An arginine on a target helix marks one end of the binding site on this replication endonuclease from Chitinibacteraceae. From there the site runs along the helix, past polar and small nonpolar side chains, to a loop of proline, valine and methionine. The partner is a 66-residue helical minibinder. None of the designs has been made or assayed, and all structures and binding effects are computed.

Target sequence: MSHPHAATRFERFRWTLLGMEQTAADQGLVGLFATITPPSVPMPPALADMALEAEWRQARIMMSRAGLSVYGCSIRETYARCGTPHRNLMLWITPEKVEQVQLLLADAFCDAQIDRIKAFAFTPASEVARYVAKYFQACLHLGDAEVMPRARLVQL

Starting binder: MYEEILKELEEVKDGDPEESGEKLMKVFKNFKKAIKESGNVTEEDLEILELILEVLKEIFKIVEEQ

Computed backbone of the complex, before any changes:
């Protein structure tokens, strides 16, 4: 990076998320913060991550097929020491479609034994929205090499 | 049980990717339920789970490109 004004890939990712938040406020979108855990079937962490990815891809395909406009990001996380994977989603959704998105996510991540998805909705102008945005930015603070393999934009 | 899953995996490679993805996700969900209810997850069960997920990965890659 010899150019003083060139933005890194990580900086652009963060700016895009901030822009999505501003657009959500302008358009009156609802935020959905969701944490998704692996299936109840015991399996190695790598296989659990493959399962989470397949389920998340299915959810995205279903949302796209339904004509839903969903913006945001996903972050792959692991619990310290045990290595158990999970997914954090921050999604911006039109108010009329929030329930439909929640049902699609519940179906994609269904498990008879445990409740694999914890999600809450909030408005962009609320203190909750600012807290959630700061939380995600703090998760992304770890630096380019640590974050960019795990973080993806959602643009359906 | 495994024979049925392997048959489904063969059939999905010749089908419409979107329909195949849907069918195989159902196979995945049903298989997870069956091995959980058995109370004992074997190495063979995990090998089959991995195979299902690898095939799903390829199917979804095609679907997302459309």

The binder faces the target mainly with its second and third helices. Each variant is compared with the parent, the best design up to that point, and swaps always refer to binder residues.

The swap p.Glu22Asp, in the second helix, gives a better predicted binder. Glutamate forms a salt bridge with target Arg65; aspartate keeps it and adds a hydrogen bond to target Gln58. The shorter side chain probably places the carboxylate within reach of both. This variant becomes the parent.

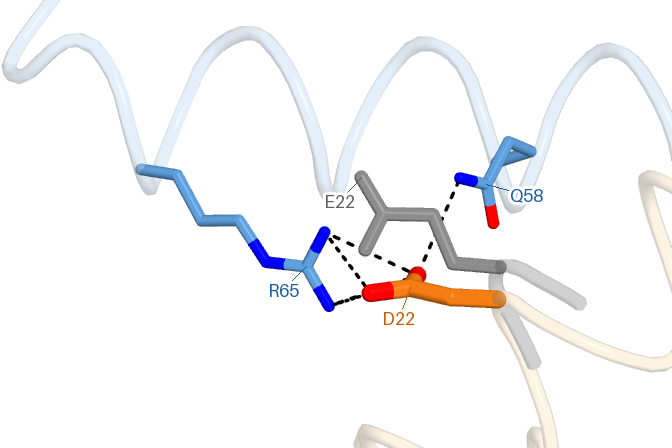
The p.Glu22Asp swap beside target Gln58 and Arg65, with the old side chain gray, the new one orange and target residues blue. Here and below, any dashes link polar atoms that lie close in one sampled model; some don't hold up in repeat predictions, and the text doesn't count them.

With p.Leu46Glu, in the third helix, the design is a poorer predicted binder. Leucine lies against target Met43 and Pro44, whereas glutamate meets Pro44 and Leu47, and the binder's distant Asp22 loses its hydrogen bond. A carboxylate is probably ill suited to this nonpolar patch, which offers no compensating charge.

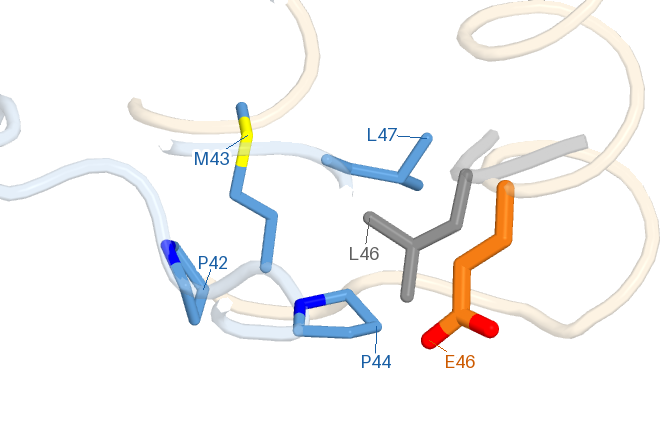
Position 46 in p.Leu46Glu, with target Pro42, Met43, Pro44 and Leu47.

The nearby p.Leu49Phe makes a far poorer predicted binder. Leucine only grazes target Val41, Met43 and Leu47. Phenylalanine settles against Met43, but the binder shifts, its Ile35 leaves target Val41, and its Asp22 no longer hydrogen-bonds to target Gln58. The ring seems to need more room than the original arrangement allows.

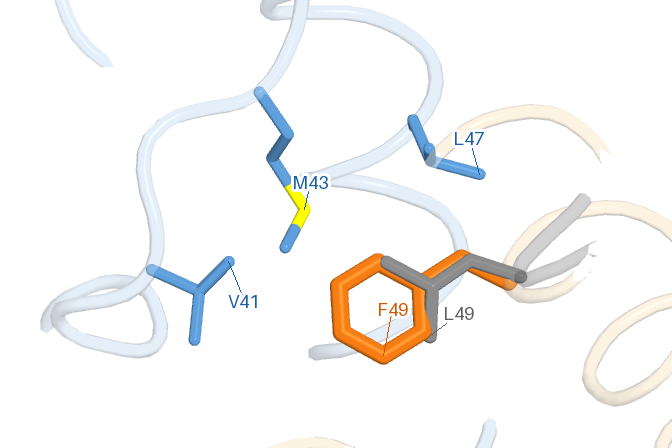
The p.Leu49Phe swap near target Val41, Met43 and Leu47.

Combining p.Leu49Trp/p.Glu64Tyr yields a much poorer predicted binder. The binder moves, neither aromatic residue holds a stable contact, and the salt bridges from Glu64 to target Arg57 and Arg60 disappear. Crowding at position 49 would agree with the phenylalanine result, although the lost charge may also matter.

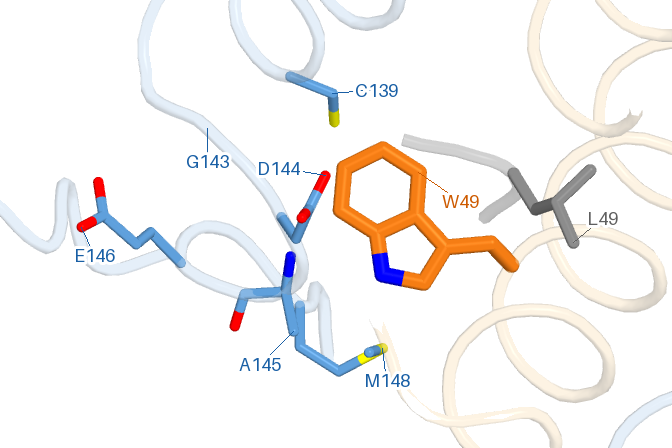
The p.Leu49Trp swap, with the old binder laid onto the new pose, and target Cys139, Gly143, Asp144, Ala145, Glu146 and Met148.

In the second helix, p.Lys29Met leaves predicted binding about the same. Lysine donates a hydrogen bond to the backbone of target Asp107, while methionine merely brushes target Glu55 and Asp111. That bond apparently contributes little, and the parent is retained.

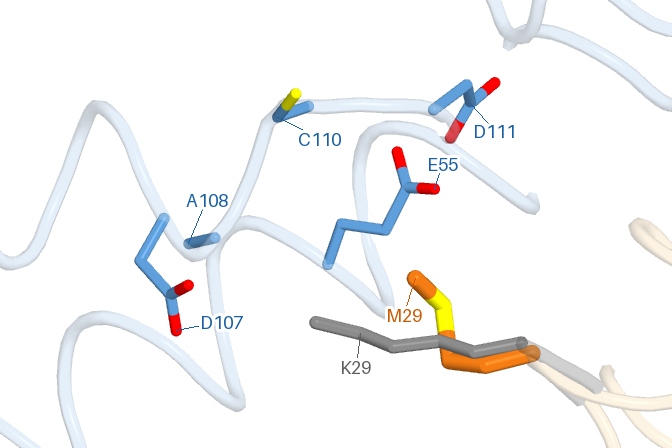
Position 29 in p.Lys29Met, with target Glu55, Asp107, Ala108, Cys110 and Asp111.

The p.Lys36Arg variant is a comparable predicted binder to the parent. Lysine rests on target Ser40 and Gln113; arginine makes only glancing contact with these and with Val41, Asp111 and Ala112. Either long, positive side chain seems acceptable at this edge of the site, and lysine stays.

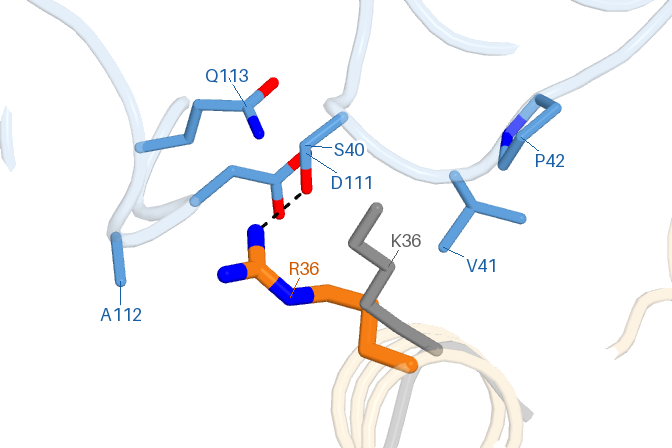
The p.Lys36Arg swap beside target Ser40, Val41, Pro42, Asp111, Ala112 and Gln113.

A far poorer predicted binder results from p.Met25Ser/p.Glu54Val. In the parent, Met25 of the second helix lies across target Ala54, Glu55 and Gln58, and Glu54 of the third meets target Met50. The variant cannot be placed reliably on the target. Both side chains become shorter and may fall short of their partners, but their effects cannot be separated.

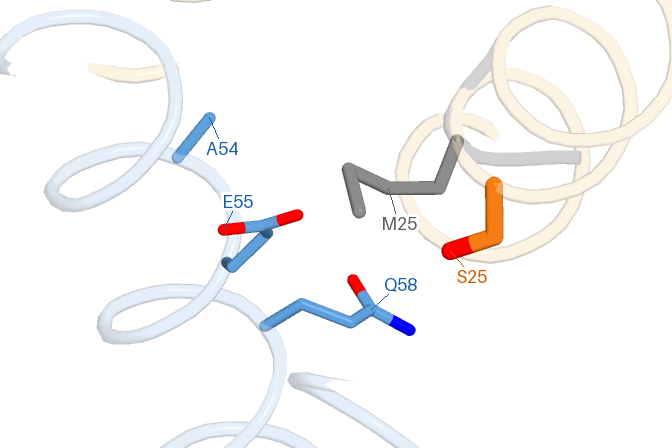
The p.Met25Ser swap, laid onto the parent's pose, with target Ala54, Glu55 and Gln58.

The p.Leu53Ala variant is a much poorer predicted binder. From the middle of the third helix, leucine covers target Leu47, Met50 and Ala51, while alanine reaches only Met50. Binder Leu56 gains contact with target Ala54, but binder Phe60 loses it, and binder Phe28 parts from target Glu55. Removing most of the side chain probably leaves a hollow that nearby packing cannot make up for.

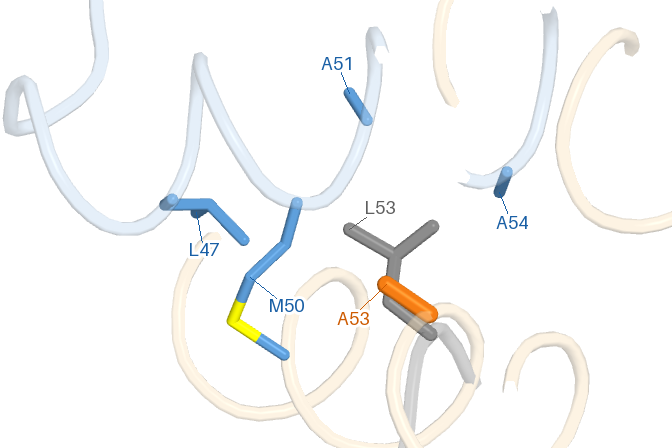
Position 53 in p.Leu53Ala, with target Leu47, Met50, Ala51 and Ala54.

Reversing a charge with p.Glu64Lys produces a far poorer predicted binder. Glutamate, near the end of the third helix, pairs with target Arg57 and Arg60; with lysine, no dependable binding arrangement emerges. The likely cause is that attraction to the arginines gives way to repulsion.

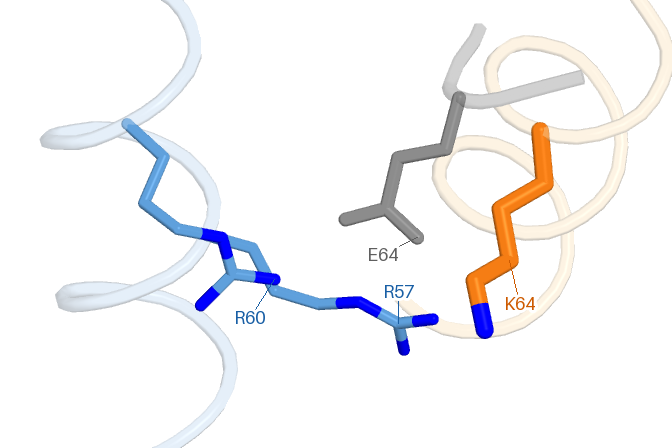
The p.Glu64Lys swap, laid onto the parent's pose, with target Arg57 and Arg60.

One helical turn earlier, p.Phe60Lys makes the design a much poorer predicted binder. The phenyl ring lies over target Ala54, Arg57, Gln58 and Ile61, whereas the lysine variant has no well-defined placement. Lysine lacks the ring's broad nonpolar face, and its charge may be unwelcome beside Arg57.

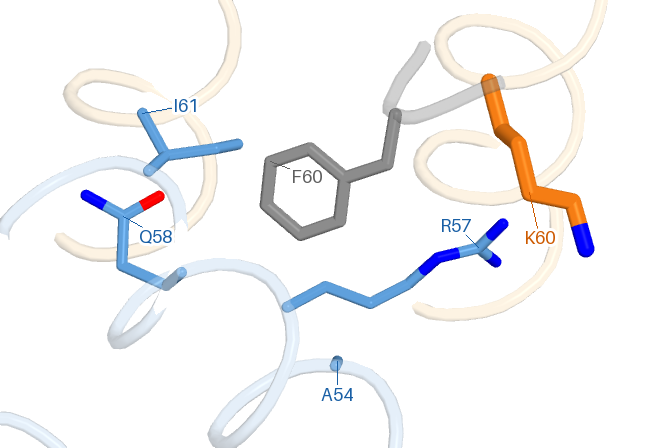
The p.Phe60Lys swap on the parent's pose, with target Ala54, Arg57, Gln58 and Ile61.

With p.Met25Val, the result is a far poorer predicted binder. Methionine's contacts with target Ala54, Glu55 and Gln58 give way to an uncertain complex. Valine is nonpolar but short, and its branching close to the backbone suits helices poorly, so hydrophobicity alone appears insufficient.

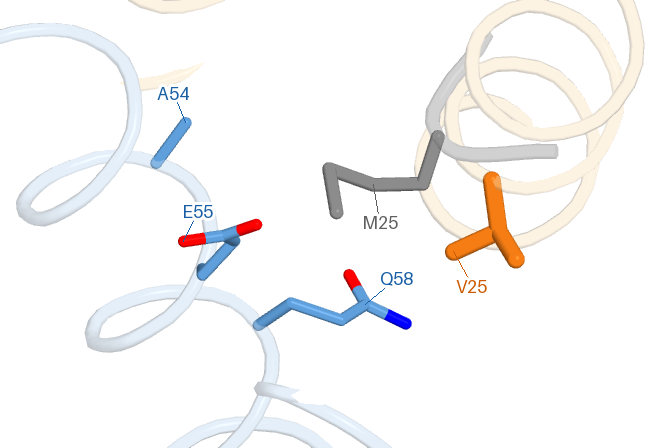
The p.Met25Val swap on the parent's pose, with target Ala54, Glu55 and Gln58.

At the same position, p.Met25Leu gives a much poorer predicted binder. Leucine retains only target Gln58 among methionine's partners. Contacts also lapse between binder Val41 and target Pro42, binder Phe60 and target Gln58, and binder Val63 and target Ile61. Since leucine is similar in size and favors helices, the series suggests that methionine's unbranched, flexible reach is what matters.

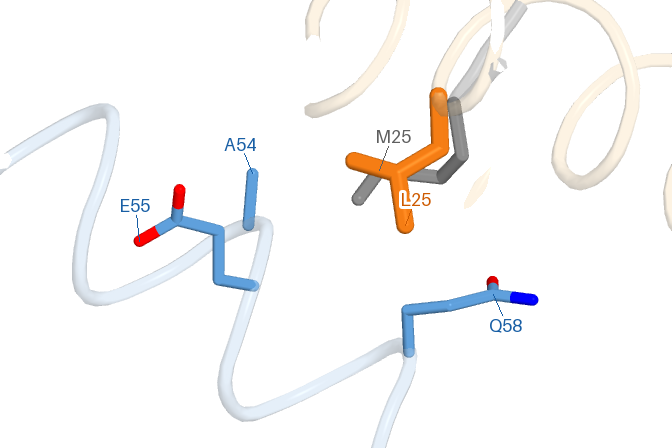
Position 25 in p.Met25Leu, with target Ala54, Glu55 and Gln58.

The pair p.Lys36Ser/p.Leu53Trp is a far poorer predicted binder. The parent's Lys36 meets target Ser40 and Gln113, and its Leu53 covers target Leu47, Met50 and Ala51, but the variant's position is too uncertain to assign contacts. Tryptophan may overfill the space that alanine underfills, though serine could share responsibility.

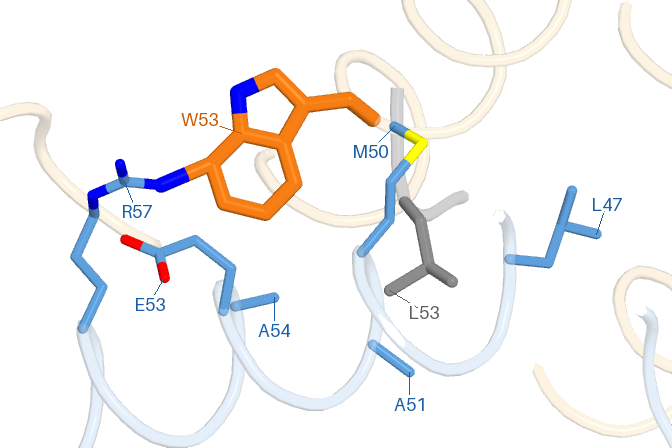
The p.Leu53Trp swap among target Leu47, Met50, Ala51, Glu53, Ala54 and Arg57.

Introducing p.Asp22Pro leaves a much poorer predicted binder. Aspartate engages target Gln58 and Arg65, while the proline variant finds no reliable fit. Proline can make neither side-chain interaction and, lacking a backbone amide hydrogen, may also distort the second helix.

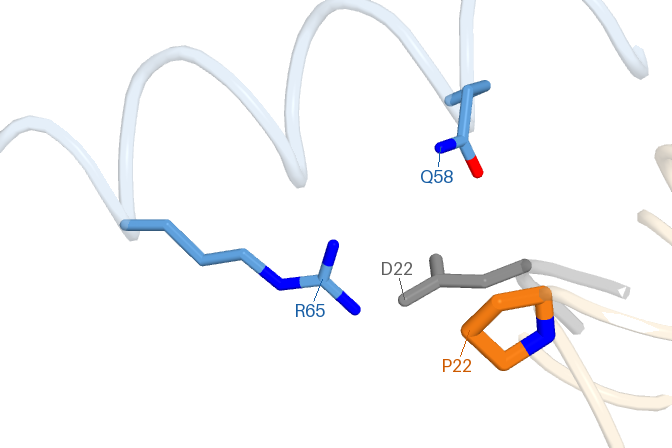
The p.Asp22Pro swap, laid onto the parent's pose, with target Gln58 and Arg65.

The p.Phe60Val variant is a far poorer predicted binder. The ring's packing against target Ala54, Arg57, Gln58 and Ile61 is replaced by no trustworthy arrangement. Valine adds no charge, so the shortcoming it shares with lysine is probably the absence of a large, flat surface.

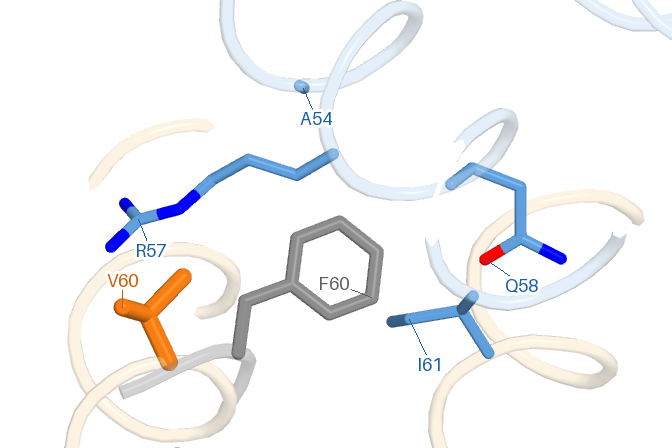
The p.Phe60Val swap on the parent's pose, with target Ala54, Arg57, Gln58 and Ile61.

Together, p.Phe28Pro/p.Leu46Phe give a much poorer predicted binder. In the parent, Phe28 sits on target Ala51 and Glu55, and Leu46 on target Met43 and Pro44; the variant's placement is unresolved. Proline could disrupt the middle of the second helix and phenylalanine could crowd the target loop, but neither is examined alone.

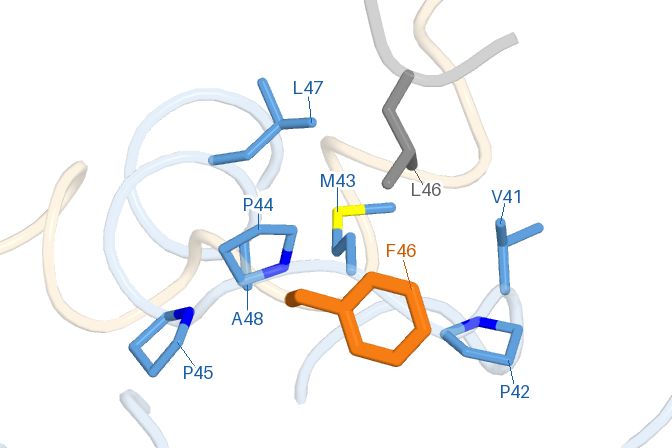
The p.Leu46Phe swap on the parent's pose, with target Val41, Pro42, Met43, Pro44, Pro45, Leu47 and Ala48.

With p.Lys29His/p.Lys32Leu, both in the second helix, the design is a better predicted binder. Histidine gives up lysine's hydrogen bond to the target Asp107 backbone, forms one with target Glu55, and rests against Glu55 and Cys110. Leucine keeps Lys32's packing on target Pro39 and Val41, losing a salt bridge to Glu55 but also removing a positive charge close to target Arg116. The swaps may be complementary, with histidine taking over Glu55 while leucine suits the nonpolar loop, although neither can be credited separately. Both are carried forward.

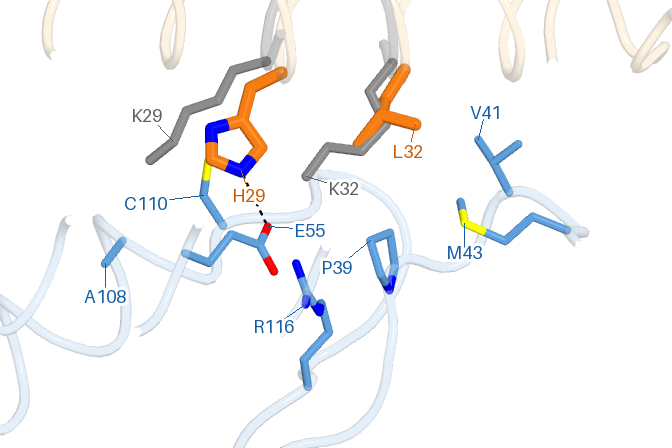
The p.Lys29His/p.Lys32Leu swaps, with target Pro39, Val41, Met43, Glu55, Ala108, Cys110 and Arg116.

The best design overall is p.Glu22Asp/p.Lys29His/p.Lys32Leu. It is a far better predicted binder than the starting design, and its interface is modelled with confidence.

Final binder: MYEEILKELEEVKDGDPEESGDKLMKVFHNFLKAIKESGNVTEEDLEILELILEVLKEIFKIVEEQ

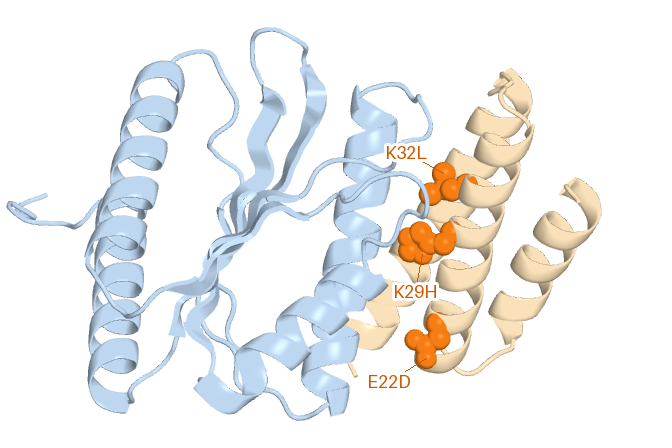
The final complex, with the target pale blue, the binder pale orange and side chains that differ from the start as orange spheres.

The predictions favor a binder with a closely fitted nonpolar center and acidic residues facing the target's arginines. The center calls for flexible methionine at binder position 25, leucine at 53 over target Leu47, Met50 and Ala51, and a broad phenylalanine ring at 60 beside target Ile61. Aspartate is preferred at 22, where it reaches target Gln58 and Arg65, and glutamate at 64, opposite target Arg57. Toward the target loop, the models favor leucine at 46 and the combination of a hydrogen-bonding histidine at 29 with a nonpolar leucine at 32, while position 36 accepts lysine or arginine. They disfavor smaller or branched replacements at 25, loss of bulk at 53 or of the ring at 60, aromatic side chains at 49, negative charge at 46, positive charge at 60 or 64, and proline in the second helix.